Engineer: The target is a MerR family transcriptional regulator from Chromatiaceae: MAQIESGIEGIVLDEAVTVSLTELTQLCGANGRAIELMVIEGVLRPQGGQPGDWRFSGEEVRRARRAVRLQHDLDLNLAGAALALDLLDELERLRERLQALERQLGER

The starting nanobody is: EVQLVESGGGLVQPGRSLTLSCAASGFTSILVFVGWYRQAPGKQRELVAAIIGTTLQYADSVKGRFTISRDNAKNSIYLQMNSLRPEDTALYYCAALSADTTDTYWGQGTQVTVSS

Backbone model:
Amino acid sequence: MAQIESGIEGIVLDEAVTVSLTELTQLCGANGRAIELMVIEGVLRPQGGQPGDWRFSGEEVRRARRAVRLQHDLDLNLAGAALALDLLDELERLRERLQALERQLGER
Amino acid sequence: EVQLVESGGGLVQPGRSLTLSCAASGFTSILVFVGWYRQAPGKQRELVAAIIGTTLQYADSVKGRFTISRDNAKNSIYLQMNSLRPEDTALYYCAALSADTTDTYWGQGTQVTVSS
Repeated sequence: MAQIESGIEGIVLDEAVTVSLTELTQLCGANGRAIELMVIEGVLRPQGGQPGDWRFSGEEVRRARRAVRLQHDLDLNLAGAALALDLLDELERLRERLQALERQLGER
Repeated sequence: EVQLVESGGGLVQPGRSLTLSCAASGFTSILVFVGWYRQAPGKQRELVAAIIGTTLQYADSVKGRFTISRDNAKNSIYLQMNSLRPEDTALYYCAALSADTTDTYWGQGTQVTVSS
């Protein structure tokens, strides 16, 4: 059973815990076909070869929930939601790199 | 004090054109998504047009007639509406998603009425 902790603005799962397709649909409030489409389109990359065997990490749970929110909140199709999510992720990575560089420069 | 303020709505005759503007203020980060939505009485709100990064998305019902654009220097988003039809009558909303939050920001809307 996945451990769900309600924090500020989200759900956090223990890194060791994975969830099934059925559990992910319940966590996201999305039907199984919507999640399957996310896997087919490369938005999610679970372990396992068949939908019945799929295991989703905590990172993929968070990503799926964000994608579902974007589709519902912004009325985007899956492609639009995926693009927005990729842009948000890239901006977060760039901010982390900038912060690391600033610390590196301050060390000198 | 993030704000989105729409303007440019009004009463127009079918076949005419109208330009909506949305002034964005108070944002300290890049707007990853900007979009125009509309809601007619008794209907659900629907996406009309969006800019996601540099990619454009349009509702099928407005494709070829409406154009979304943004002017980063003026921090403004525009919707050019050509060949207006009575079914385009709605309250039009501007929305944005900032890079530093997961929340969507919405304007209060501007009314567009297409009637003879």

Where do they meet?

Analyst: The structures are models, so every effect on binding is a prediction. Numbering runs sequentially along each chain, without an antibody scheme. The binder's CDR loops cover a mostly helical, leucine-rich surface, while its framework Tyr37 and Leu47 hydrogen-bond to target Leu74 and Asp75, respectively.

Engineer: What happens with binder Ser98 to Tyr, Ala99 to Asp and Thr104 to Met, all in CDR3?

Analyst: Ser98 grazes target Leu88, Ala99 meets Leu91, and Thr104 meets Leu74. The mutant ranks lower than the start and cannot be placed reliably. Charge beside a leucine may hurt, but the edits are not separated.

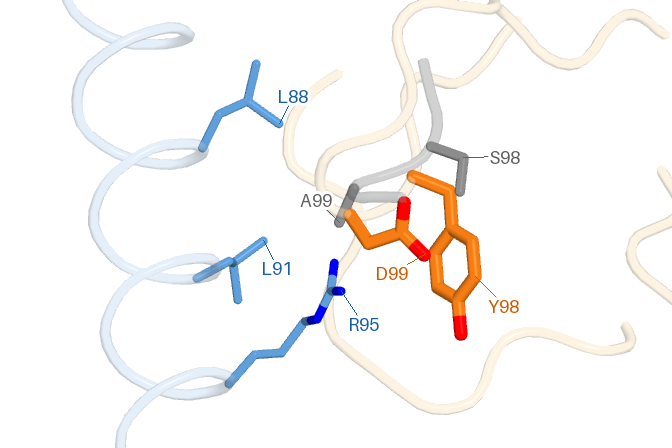
Ala99 to Asp and Ser98 to Tyr near Leu88, Leu91 and Arg95, with old side chains gray, new ones orange and target residues blue. In every panel, a dashed line is a polar contact in that particular model; the description keeps to bonds found in a majority of the models.

Engineer: And Gln57 to Arg, in CDR2?

Analyst: Gln57 skims the target's Asp75 to Asn77 loop. The edit is computed to be strongly unfavorable, leaving the pose uncertain. A long, positive side chain may fit poorly there.

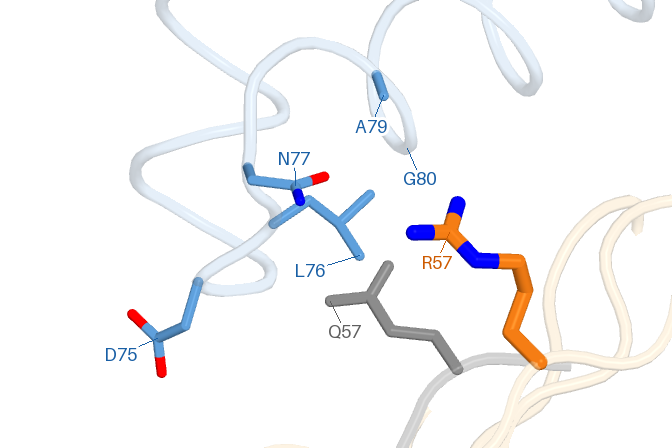
Gln57 to Arg beside target Asp75, Leu76 and Asn77.

Engineer: What about Ile52 to Tyr, Asp100 to Leu and Thr104 to Lys?

Analyst: CDR2's Ile52 nestles among target Leu76, Gly80, Leu83 and Ala84. Asp100 brushes target Arg95, and Thr104 rests on Leu74. This mutant ranks far lower, with no dependable placement. Crowding at 52 or charge at 104 could contribute.

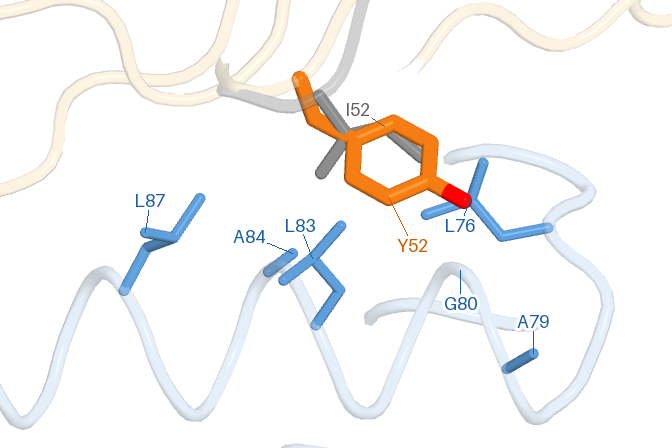
Ile52 to Tyr, overlaid on the earlier pose, near target Gly80, Leu83 and Ala84.

Engineer: Gly53 to Met?

Analyst: This CDR2 glycine just reaches target Leu87. The modelled interface deteriorates sharply, and no clear pose emerges. The loop may need glycine's small size or backbone freedom.

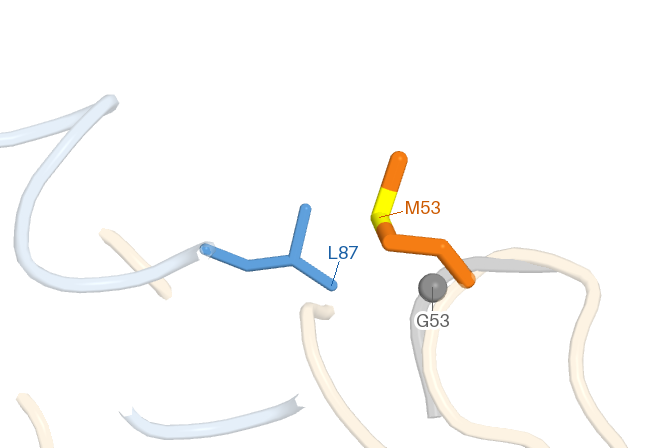
Gly53 to Met beside target Leu87.

Engineer: How do Val32 to Trp, Leu97 to Phe and Asp103 to Asn fare?

Analyst: CDR1's Val32 lies against target Leu87 and Leu88. In CDR3, Leu97 grazes target Leu70 and Leu88, while Asp103 has no regular partner. The mutant ranks far lower. Its contacts are unresolved, though the aromatics may be too bulky.

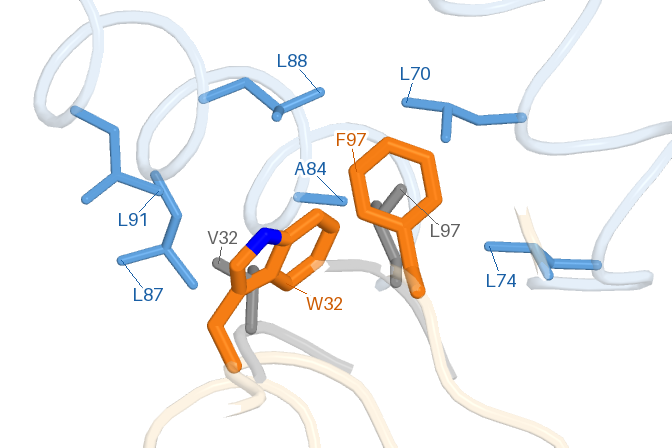
Val32 to Trp and Leu97 to Phe near target Leu70, Leu87 and Leu88.

Engineer: And Ile52 to Trp alone?

Analyst: That replaces the isoleucine over target Gly80 and Ala84, and is computed to be highly unfavorable. No trustworthy pose results. Those small target residues probably form a hollow too shallow for large rings.

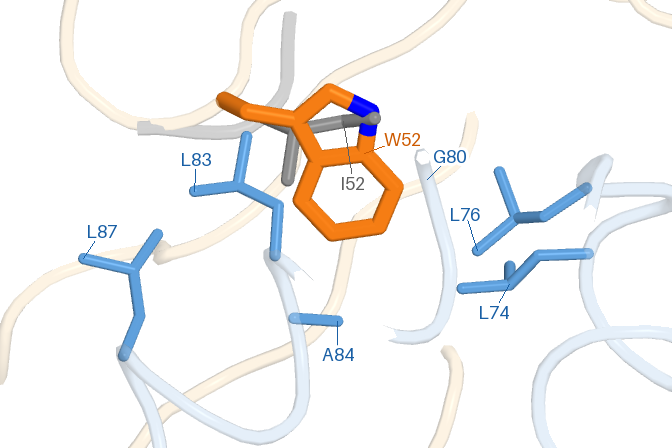
Ile52 to Trp near target Leu76, Gly80, Leu83 and Ala84.

Engineer: What about Thr102 to Glu, in CDR3?

Analyst: Thr102 makes no lasting contact. The mutant ranks higher and becomes the incumbent. Glu102 forms a salt bridge with target Arg66 and leans on Leu88, plausibly anchoring the loop. Binder Ile30 and Leu97 gain leucine contacts, while binder Leu47 releases target Asp75.

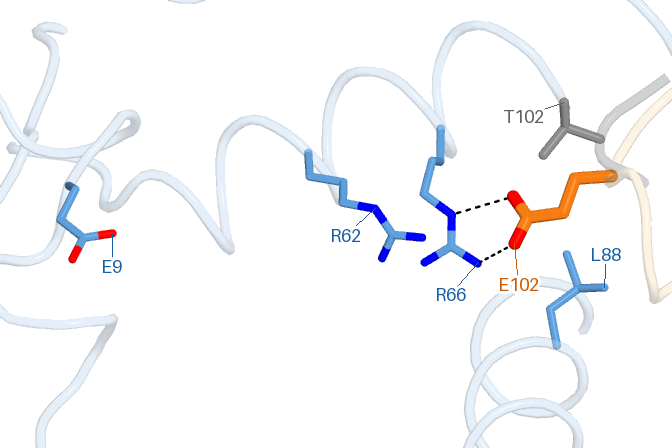
Thr102 to Glu near target Arg62, Arg66 and Leu88.

Engineer: Ile30 to Thr, Gly53 to Arg and Ser98 to Lys?

Analyst: CDR1's Ile30 contacts target Leu91, while Gly53 and Ser98 skim Leu87 and Leu88. The modelled interface deteriorates. Arg53 meets target Leu87 and pairs with Glu90, and binder Leu47 regains Asp75, but Thr30 and Lys98 hold nothing steadily. Lost hydrophobic contact may outweigh the new salt bridge.

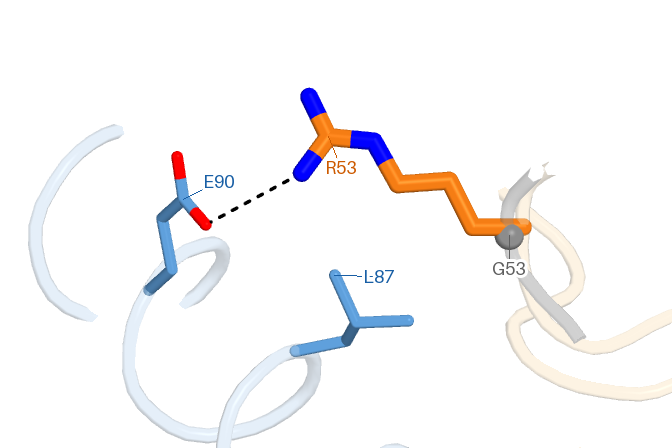
Gly53 to Arg near target Leu87 and Glu90.

Engineer: And Phe33 to Leu, in CDR1?

Analyst: Phe33 sits against target Leu74 and Leu76. The modelled interface improves, so this edit joins Glu102 in the incumbent. Leu33 keeps only Leu76, but binder Leu47 recovers its backbone hydrogen bond to target Asp75. The smaller side chain may let the framework settle.

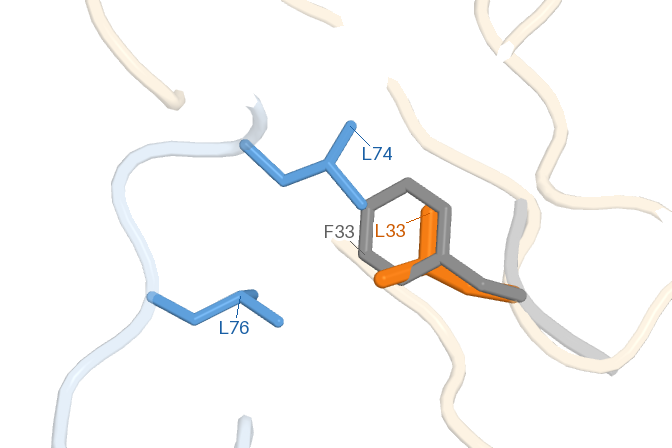
Phe33 to Leu near target Leu74 and Leu76, with the old binder overlaid on the new pose.

Engineer: What does Ile52 to Thr do?

Analyst: Ile52 now covers target Gly80, Leu83 and Ala84. The mutant ranks lower. Threonine keeps those neighbors and binder Gln57 gains a hydrogen bond to Asp75's backbone, but binder Thr55 loses Leu83. The hollow seems to prefer a medium-sized, nonpolar occupant.

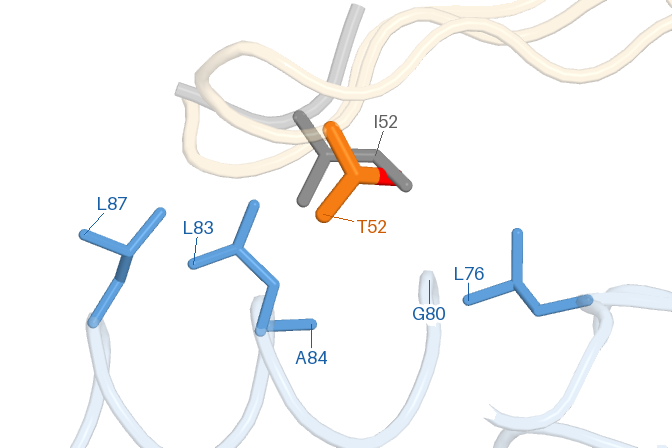
Ile52 to Thr near target Gly80, Leu83 and Ala84.

Engineer: Leu97 to Met, Asp100 to Tyr and Glu102 to Ile?

Analyst: Leu97 touches target Leu74, Asp100 brushes Arg95, and Glu102 engages Arg66 and Leu88. The combination is computed to be unfavorable. The replacements contact target Leu70, Arg95 and Arg66, respectively, but the salt bridge disappears, a likely cost. Binder Ile30 also loses Leu91.

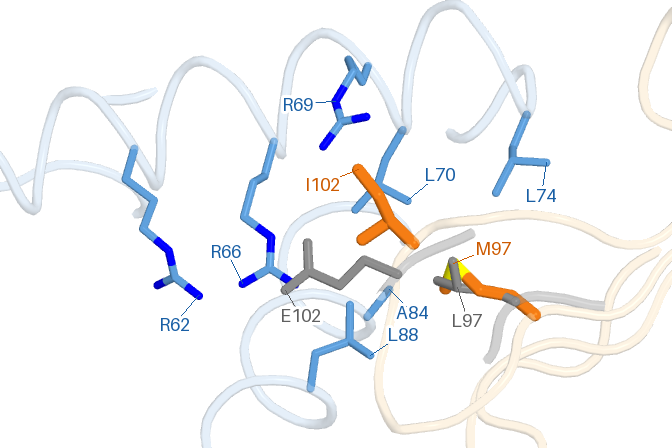
Glu102 to Ile and Leu97 to Met near target Arg66, Leu70 and Leu74.

Engineer: How about Thr55 to Glu, Gln57 to Glu and Ser98 to Ala?

Analyst: CDR2's Thr55 rests on target Leu83, Gln57 skims the loop around Asn77, and Ser98 grazes Leu88. This mutant ranks higher, and all three edits enter the incumbent. Glu57 hydrogen-bonds to Asn77, while the other two keep their predecessors' contacts. That bond may help, but no mutant isolates it.

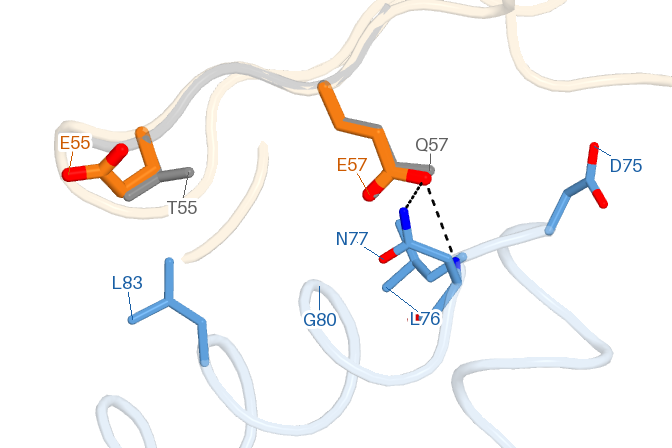
Gln57 to Glu and Thr55 to Glu near target Asn77 and Leu83.

Engineer: And Leu33 to Phe, Glu55 to Ile and Tyr105 to Asn?

Analyst: Leu33 meets target Leu76, Glu55 meets Leu83, and CDR3's Tyr105 has no consistent partner. The modelled interface deteriorates greatly. Phe33 again reaches Leu74, Ile55 keeps Leu83, and the binder shifts. Its Arg45 and Glu102 gain salt bridges to target Asp75 and Arg69, but its Leu47 and Ile30 disengage. The restored ring may be partly responsible.

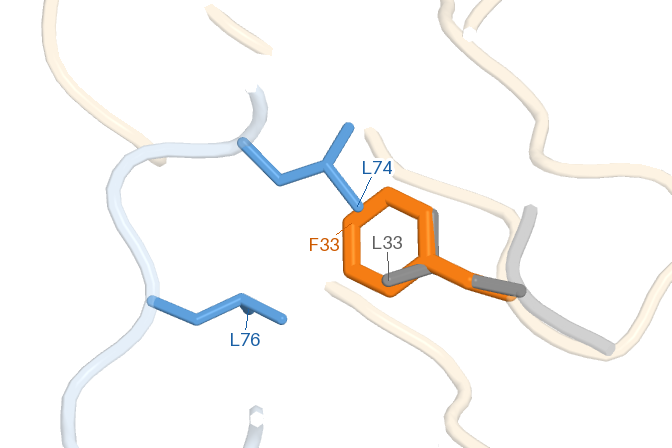
Leu33 to Phe beside target Leu74 and Leu76.

Engineer: Glu102 to Tyr?

Analyst: Glu102 pairs with target Arg66, touches Leu88 and hydrogen-bonds through its backbone to Arg69. The mutant ranks lower. Tyrosine keeps Leu88 and hydrogen-bonds to target Arg66, Asp89 and Glu92, which apparently cannot replace the charge pairing.

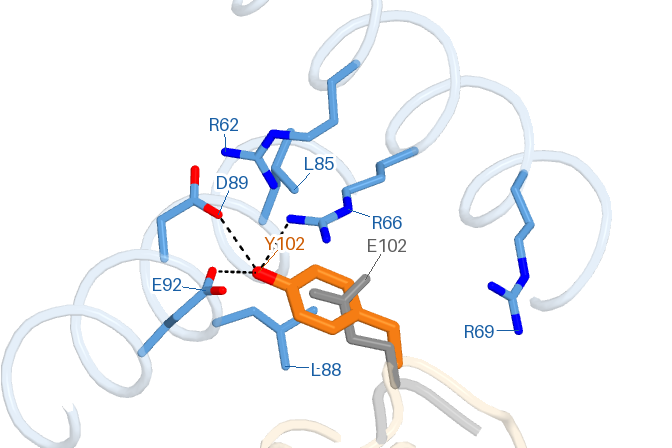
Glu102 to Tyr near target Arg66, Leu88, Asp89 and Glu92.

Engineer: What about Ala99 to Tyr?

Analyst: Ala99 now only skirts target Leu88, Leu91 and Arg95. The edit is computed to be unfavorable. Tyrosine presses against all three and hydrogen-bonds to target Glu92, so the contacts do not explain the result.

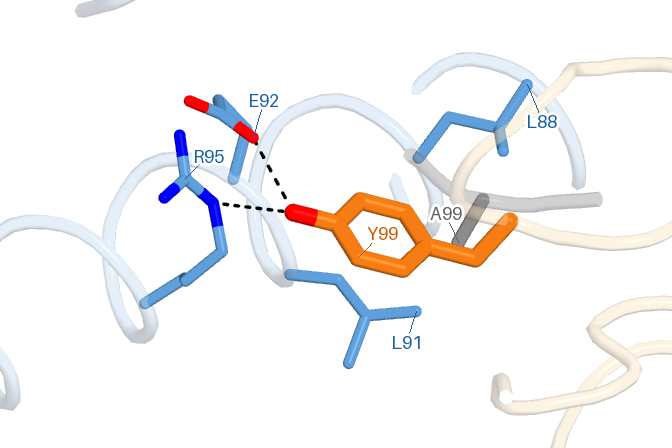
Ala99 to Tyr near target Leu88, Leu91, Glu92 and Arg95.

Engineer: And Asp103 to Pro?

Analyst: Asp103 has no stable target partner. The modelled interface deteriorates. Proline finds none either. Binder Glu57 gains target Leu76, but Leu97 loses target Leu70 and Leu74, and Glu102 loses Leu88. Proline's rigid backbone may distort CDR3.

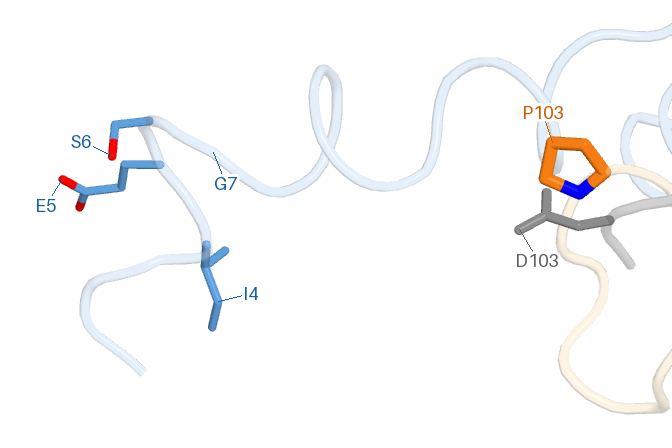
Asp103 to Pro with target Ile4, Glu5, Ser6 and Gly7.

Engineer: How does Gly53 to Trp fare?

Analyst: Gly53 still lies at the edge of target Leu87. The mutant ranks lower. Tryptophan rests on Leu87, and binder Ile52 and Glu57 add contacts with the target's loop. Those gains leave the drop unexplained, though a backbone preference for glycine would fit the Met and Arg mutants too.

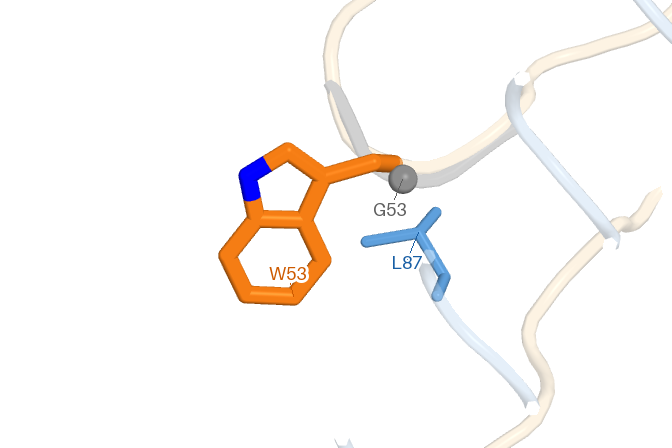
Gly53 to Trp beside target Leu87.

Engineer: Which design leads overall?

Analyst: The incumbent carries Phe33 to Leu, Thr55 to Glu, Gln57 to Glu, Ser98 to Ala and Thr102 to Glu. It ranks far higher than the start, with moderate confidence in its predicted interface: EVQLVESGGGLVQPGRSLTLSCAASGFTSILVLVGWYRQAPGKQRELVAAIIGTELEYADSVKGRFTISRDNAKNSIYLQMNSLRPEDTALYYCAALAADTEDTYWGQGTQVTVSS

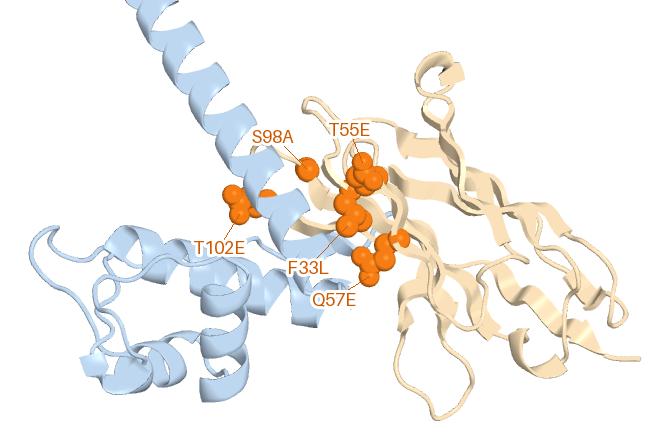
The final complex, with the target pale blue, the binder pale orange and side chains that differ from the start as orange spheres.

Engineer: What does this target want from a binder?

Analyst: The predictions favor medium-sized aliphatic side chains against its leucine-rich surface: binder Ile30, Val32, Leu33, Ile52 and Leu97. Binder Tyr37, Thr104 and Trp106 surround target Leu74, while the backbone of binder Leu47 holds Asp75. They also favor glutamate at binder position 102, opposite target Arg66, and less certainly at 57, opposite Asn77.

They argue against replacing binder Gly53, and against aromatics or threonine at 52, phenylalanine at 33, arginine at 57, tyrosine at 99 or 102, and proline at 103. Extra contacts from bulky side chains repeatedly fail to improve predicted binding here.